The target is a bacterial N-acetyltransferase.

Target sequence: MPDVGSIYLAHMIDVSFTPFPFLTTENYALRNLMPEDAQEIFALRSSDEINKYLDRPKAHTLDDARNFITKIINGIAKNESIFWVVTPKGESKFLGSICLWKISREEGKAEIGFELLPENHGKGIMQEVIPRIIQFGFEKMKLQTIEAELSPRNLKSVRLLEKNNFTLAAVNEENPDLEVYALRR

Starting minibinder sequence: SSSGSGASEAEQQAFLAELKEVNRQLVKVATKGTPEEARELIPKGEELLKKYAKWAAAGKLSNKKIAKEARMLANIIDSVVQPLKFELKEAEQ

Predicted complex (target, then binder):
Amino acid sequence: MPDVGSIYLAHMIDVSFTPFPFLTTENYALRNLMPEDAQEIFALRSSDEINKYLDRPKAHTLDDARNFITKIINGIAKNESIFWVVTPKGESKFLGSICLWKISREEGKAEIGFELLPENHGKGIMQEVIPRIIQFGFEKMKLQTIEAELSPRNLKSVRLLEKNNFTLAAVNEENPDLEVYALRR
Amino acid sequence: SSSGSGASEAEQQAFLAELKEVNRQLVKVATKGTPEEARELIPKGEELLKKYAKWAAAGKLSNKKIAKEARMLANIIDSVVQPLKFELKEAEQ
Repeated sequence: MPDVGSIYLAHMIDVSFTPFPFLTTENYALRNLMPEDAQEIFALRSSDEINKYLDRPKAHTLDDARNFITKIINGIAKNESIFWVVTPKGESKFLGSICLWKISREEGKAEIGFELLPENHGKGIMQEVIPRIIQFGFEKMKLQTIEAELSPRNLKSVRLLEKNNFTLAAVNEENPDLEVYALRR
Repeated sequence: SSSGSGASEAEQQAFLAELKEVNRQLVKVATKGTPEEARELIPKGEELLKKYAKWAAAGKLSNKKIAKEARMLANIIDSVVQPLKFELKEAEQ
């Protein structure tokens, strides 16, 4: 007989994003990314303020944003990641984004990432949304661990993670200025 | 009108308002609705998606701002309807 333990571990994590998992909170909705979001994606990926603690290329054109959107949509279709746009409930307006990516079926873990357009900071949006994504990851995807990687100088994001019971777990081996926070099931 | 490619501004605004209202109802049901509420509302969402497809194909959404918002709302309605339908089918088995 095959090793039942190994087979069950391989099948416990549920990474299936079709149909797209539309989610809600008290005040917000979590919808799929659309080509019509190109201006807002461009704003996130071209902003010095948003990107000052990130090691990623900035978007220089609207086409860079469209290419990013296509990459994300394709990745969701392949169950490689899941990416939500945060909106006011009942509206299409892009407030920010939140995702689970770098999904490891073997380890049963994923990385959470989140950002808001600057005009939406300080309104408690991610304080409300992050717990819902954590719930999705643990309950629907059956993850064992959710991780976040960020600069410790990003004090607001560290505070949000700590409020959700994430704890410091490691320093990034490839970039020691980044720390890994983890939340275990 | 068959003589024109677009609908009037008022007709486009009315359609957009219809999309917004059904979207609001669908999100409410997706948050905290009963299977009976979902079963009643899903066909309304599907009818609006058919109307949107006809209007888009016929060029009736000539106002670019309205067309963009209508397309986004239609996509959202579809994204709410599909998991609700899936859940109802699972519950009926």

All structures and effects on binding described here were computed with a model, and none was measured.

## Round 1: R71E

R71E was predicted to be a large impairment. In the starting design, R71 on binder helix 3 lay against target E36 and formed a salt bridge with it. With glutamate there, the binder could not be placed reliably, probably because an attraction had become a repulsion between two carboxylates. The starting design remained the reference.

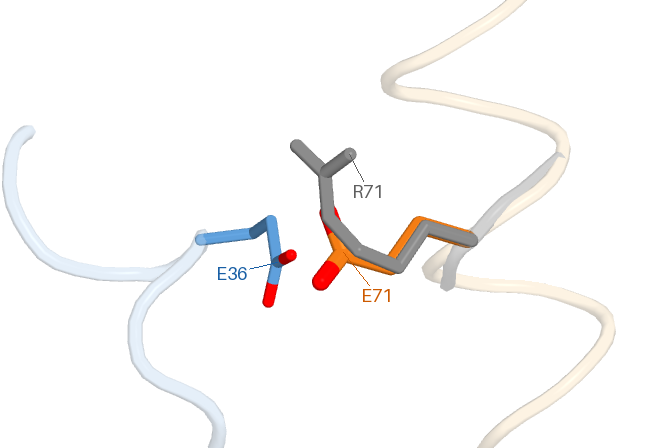
R71E beside target E36, with the variant laid onto the earlier pose; in close-ups the old side chain is gray, the new one orange and target residues blue. In every panel, a dashed line is a polar contact in that particular model; the text counts only contacts that most of the models share.

## Round 2: T31D

With T31D present, predicted binding appeared enhanced. Binder T31, on helix 1, had hydrogen-bonded to target T24. Aspartate kept that bond, packed against T24 and added a salt bridge to target K89, a plausible source of the gain. Elsewhere, binder F86 met target P19. This variant became the reference.

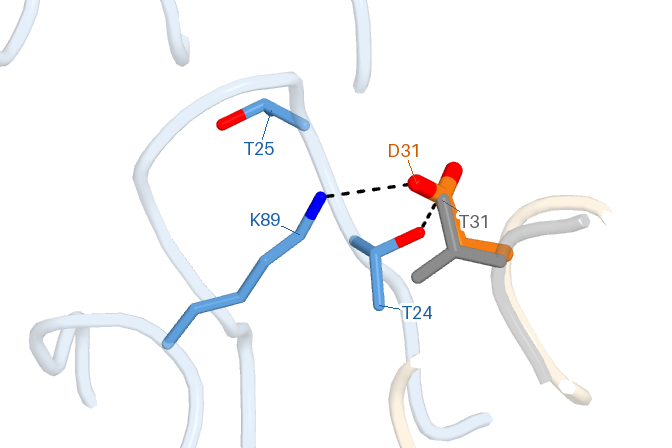
T31D with target T24, T25 and K89.

## Round 3: I76V

Were I76V adopted, the model indicated, the target would be held far more weakly. Binder I76, on helix 3, had rested against target R31, M34 and S92. Valine, one carbon smaller, kept R31 and picked up target F22 but lost the other two, suggesting that this patch needed the reach of isoleucine.

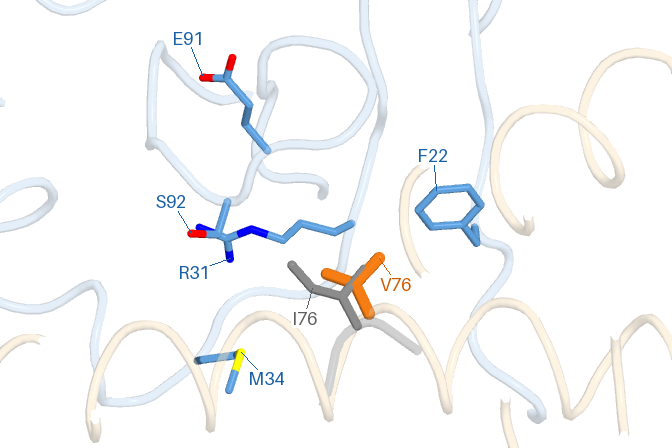
I76V among target F22, R31, M34, E91 and S92.

## Round 4: K68N

As for K68N, computed binding suffered. The long lysine on binder helix 3 had lain along target E36, which the shorter, neutral asparagine only grazed. Binder F86 also lost its contact with target P19. Both length and positive charge may have helped beside the acidic E36.

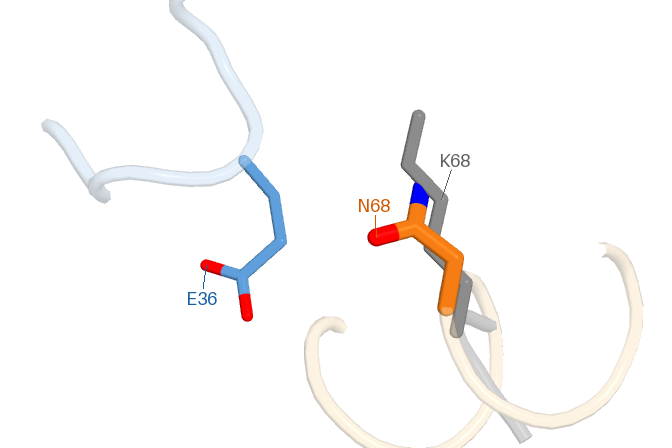
K68N beside target E36.

## Round 5: K68H

The K68H variant was predicted to perform far worse than the reference. Histidine lost target E36 and found no other stable partner, and binder N23 lost its hydrogen bond to the backbone of target G90. Like asparagine, a mostly neutral ring seemed a poor replacement for a flexible cation.

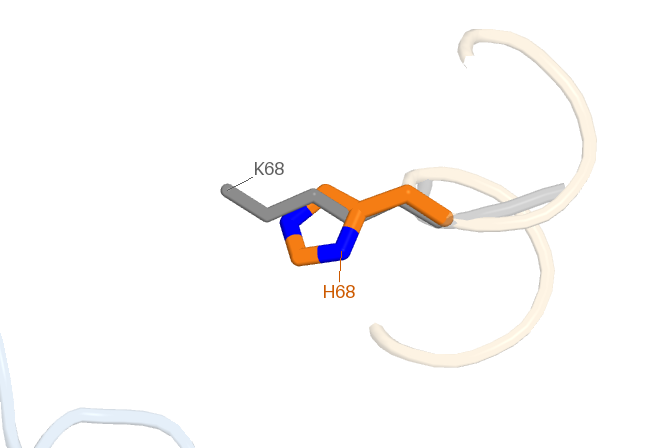
K68H, with the old binder laid onto the new pose and no target residue close enough to draw.

## Round 6: R71K

R71K came out of the prediction as a probable wash. Lysine reproduced both the packing and the salt bridge that arginine had made with target E36. Taken with R71E, this suggested that positive charge mattered more than the particular group carrying it. The reference kept arginine.

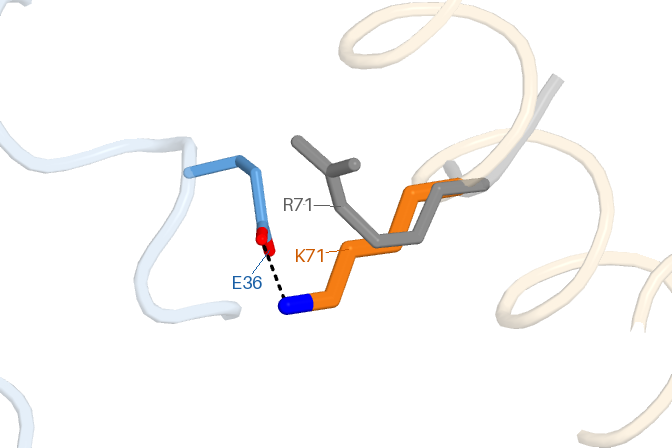
R71K beside target E36.

## Round 7: D31A

In the presence of D31A, modelled binding appeared diminished. Alanine still touched target T24, but its methyl group could make neither the hydrogen bond to T24 nor the salt bridge to target K89. Those polar contacts were the likely value of aspartate, which stayed.

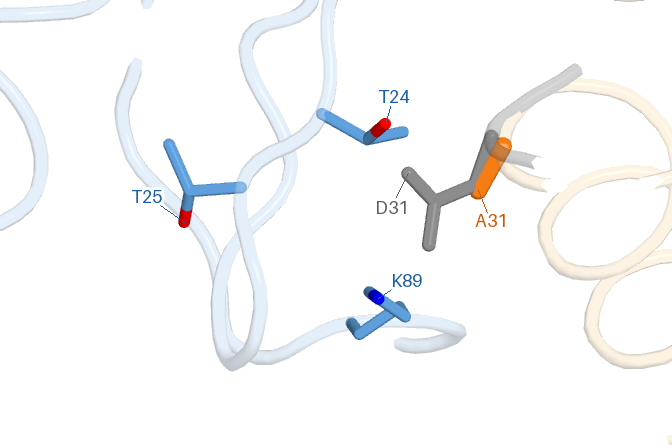
D31A with target T24, T25 and K89.

## Round 8: R71P

Had R71P been adopted, the expected hold on the target would have been weaker. Proline gave up the salt bridge and scarcely reached target E36. Binder N23, K68 and I76 also lost contacts with target G90, E36 and M34, respectively. Proline lacks a backbone NH and may have disturbed helix 3, although it cost less than charge reversal had.

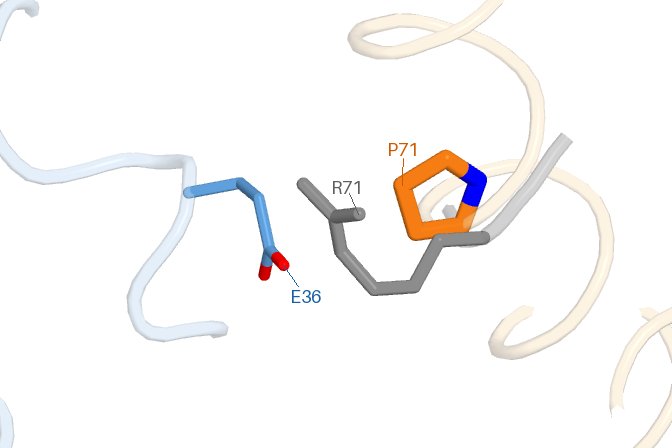
R71P beside target E36.

## Round 9: R24A

In the case of R24A, predicted binding was essentially unaffected. Binder R24, on helix 1, had only brushed target G90, and alanine made no lasting contact. In this design there was apparently little to lose, and arginine was retained.

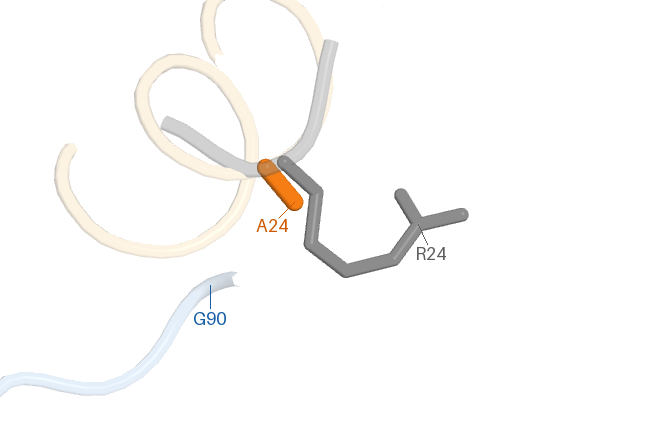
R24A near target G90.

## Round 10: S79Y

Against the target, S79Y performed far worse than the reference in the model. The small serine on binder helix 3 had lightly touched target F20, F22 and N32. Tyrosine pressed against target P19 and F20, and the binder shifted, presumably to accommodate the ring.

Binder V27 traded target K89 for T24, while binder D31 moved its salt bridge from target K89 to R132 and bonded to the T24 backbone. The hydrogen bond from binder N23 to target G90 broke. The new contacts evidently did not compensate.

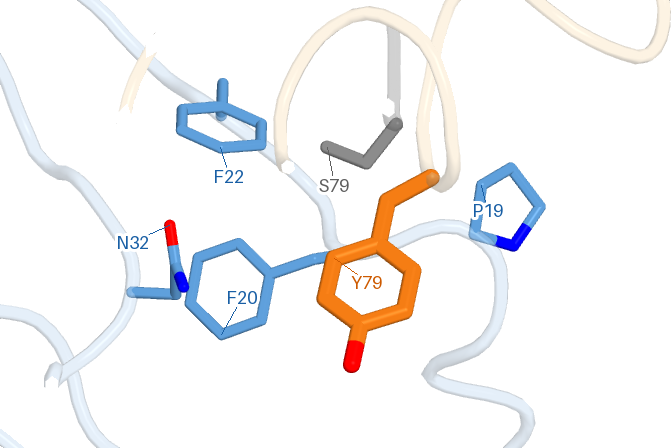
S79Y with target P19, F20, F22 and N32, the old binder laid onto the new pose.

## Round 11: E87Q

E87Q was predicted to be a large improvement. The glutamate on binder helix 3 had no consistent partner, and glutamine only skimmed target P19, so the local contacts did not explain the result.

The larger changes were on helix 1, where binder K20 now lay against target G90 and E91, and binder R24 against target K89. Binder N23 lost its hydrogen bond to G90, and binder V27 and D31 lost their packing against target K89 and T24, respectively. Removing a negative charge may have let the binder settle differently. This design, carrying T31D+E87Q, became the reference.

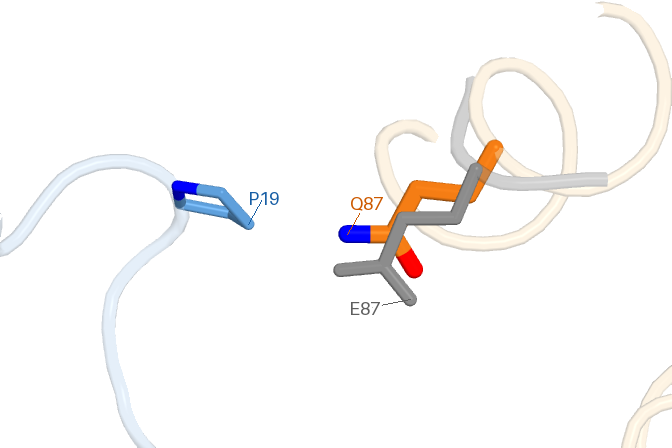
E87Q near target P19, with the old binder laid onto the new pose.

## Round 12: R24E

With R24E in place, computed binding appeared greatly diminished. Arginine had now been resting on target K89 and G90, whereas glutamate hardly met G90. Binder K20 came away from target G90 and E91, and binder D31 from target L23, although some older contacts returned, including the salt bridge from D31 to K89. Repulsion from nearby target E91 may have contributed.

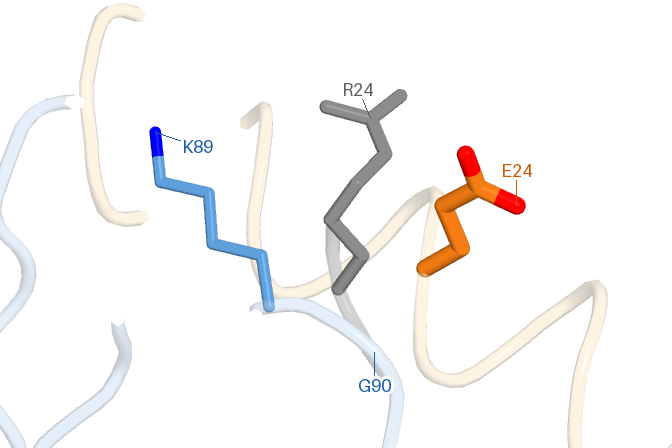
R24E with target K89 and G90.

## Round 13: E90Q

If E90Q were adopted, the target was expected to be held about as tightly. Neither residue at this position on binder helix 3 engaged the target steadily. Neutralizing a glutamate therefore did not seem to be a general route to improvement, and the reference was unchanged.

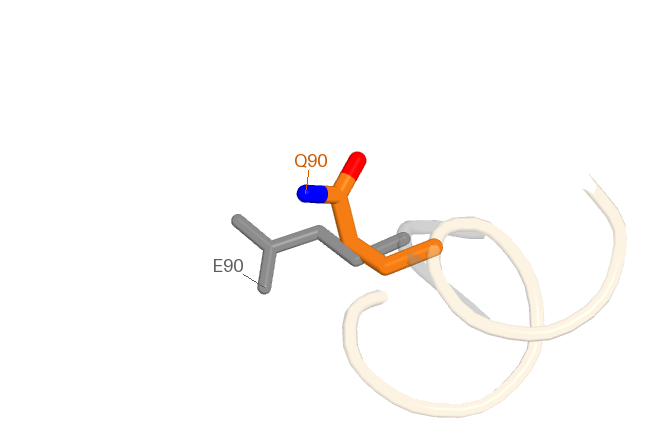
E90Q, with no target residue close enough to draw.

## Round 14: N75S

With N75S, predicted binding suffered badly. The asparagine on binder helix 3 had only glancing contact with target M34 and E36 in the reference. Serine looked better locally, hydrogen-bonding to target N32 and packing against M34, but the whole binder moved.

Binder D31, K68 and Q82 gained contacts with target K89, E36 and P19, respectively, while binder K20 left target G90 and E91 and binder R24 left K89. Losing that grip on the target loop probably outweighed the gains.

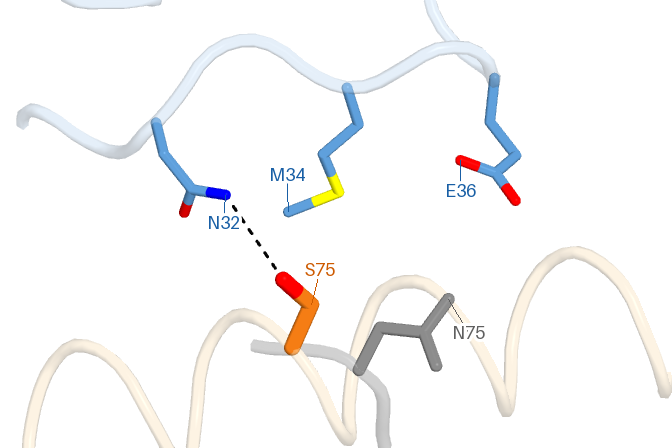
N75S with target N32, M34 and E36.

## Round 15: V80W

The V80W variant fared far worse than the reference in the prediction. Both valine and tryptophan on binder helix 3 sat against target F22, but with tryptophan present, binder V27 left F22 and met target T24. Binder Q87 also packed against target P19. The bulky indole may have crowded a surface that two valines had shared well.

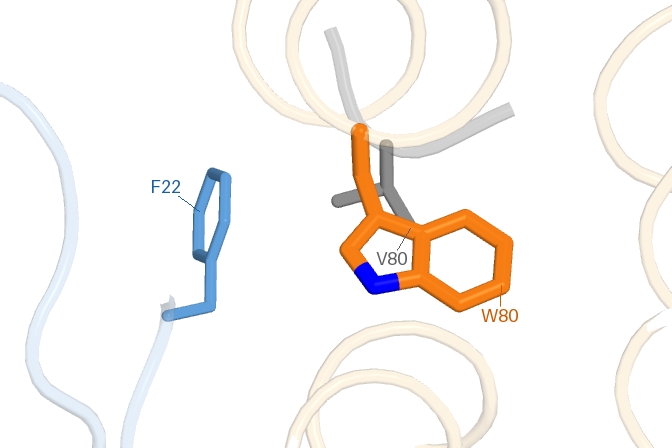
V80W against target F22.

## Round 16: K20L

K20L registered in the model as a probable impairment. The lysine on binder helix 1 had spanned target G90 and E91, while leucine only grazed G90, perhaps because it offered the acidic E91 no complementary charge. Binder R24 lost target K89, and binder D31 lost target L23 and its bond to the T24 backbone. Earlier contacts of binder N23, V27 and D31 returned without making up the difference.

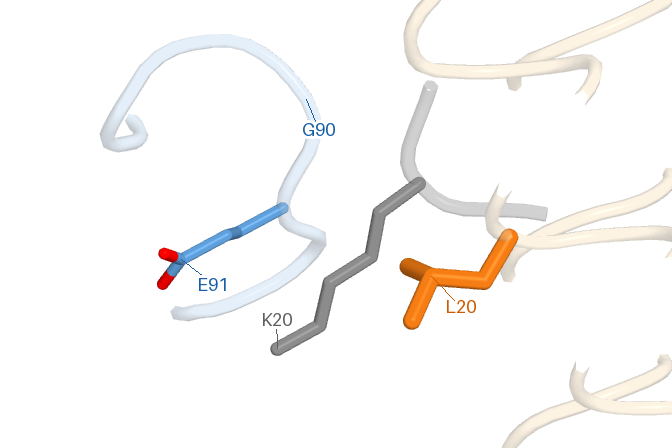
K20L with target G90 and E91.

## Round 17: D31A

When D31A was made alongside Q87, predicted binding appeared sharply diminished. In this reference, binder D31 touched target L23, hydrogen-bonded to both the backbone and side chain of target T24, and formed a salt bridge with target R132. With alanine, no reliable placement emerged. The penalty exceeded that of round 7, probably because more of the interface now depended on the carboxylate.

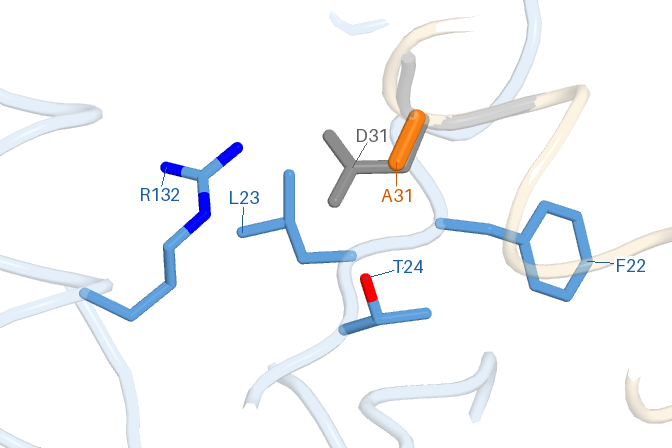
D31A with target F22, L23, T24 and R132, the variant laid onto the earlier pose.

## Round 18: Q87F

Adopting Q87F would have left the modelled hold on the target about the same. Phenylalanine lost glutamine's marginal contact with target P19 and made no other. Binder N75 gained packing against target M34, and binder E69 lost a hydrogen bond to the backbone of target S92. That two such different neutral residues did equally well suggested that the benefit at position 87 came from removing glutamate. Glutamine stayed.

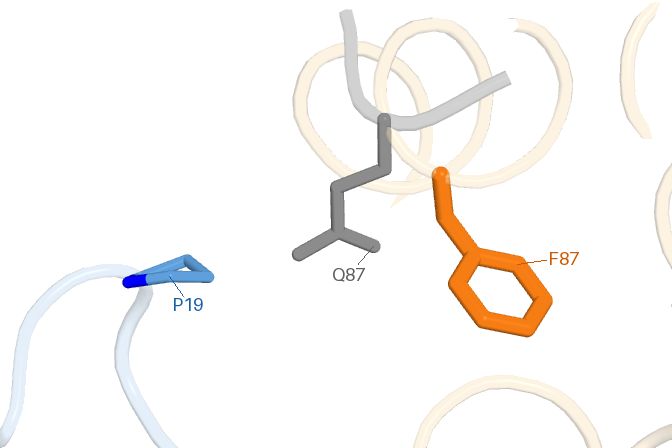
Q87F near target P19.

## What the predictions favored

The best design was T31D+E87Q, from round 11, with a confidently modelled interface and far better predicted binding than the start.

Final sequence: SSSGSGASEAEQQAFLAELKEVNRQLVKVADKGTPEEARELIPKGEELLKKYAKWAAAGKLSNKKIAKEARMLANIIDSVVQPLKFQLKEAEQ

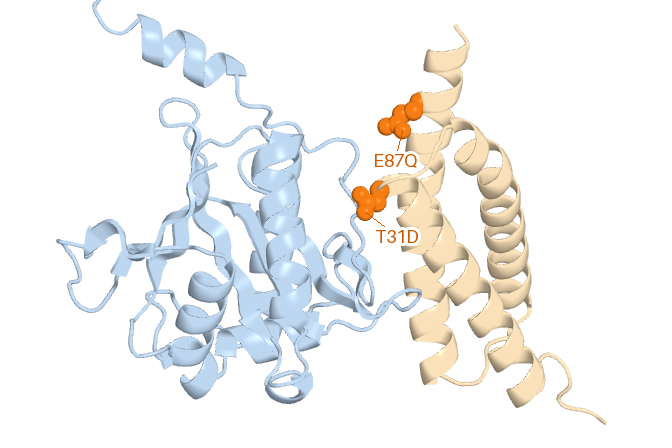
The final complex, with the target pale blue, the binder pale orange and the T31D+E87Q side chains as orange spheres.

On binder helix 1, the predictions favored aspartate at 31, where it could hydrogen-bond to target T24 and pair with a basic residue, R132 in the final design. They also favored the long, positive K20 and R24 against the target loop from K89 to E91, although R24 had been dispensable before it packed there.

On binder helix 3, they favored arginine or lysine at 71 opposite target E36, and lysine over asparagine or histidine at 68. The hydrophobic center seemed to need a close fit in size, with binder I76 against target R31, M34 and S92, and binder V27 and V80 sharing target F22. Asparagine was preferred at binder position 75, a small serine at 79 and a neutral residue at 87. Binder N23, E69, M72, L73 and P83 also made contacts but, like V27, were never varied.

The binder changes to avoid were acids at 24, 71 or 87, alanine at 31, leucine at 20, proline at 71, bulky aromatics at 79 or 80, and shorter side chains at 75 or 76. New local contacts did not improve predicted binding when they came at the expense of helix 1's hold on the target loop.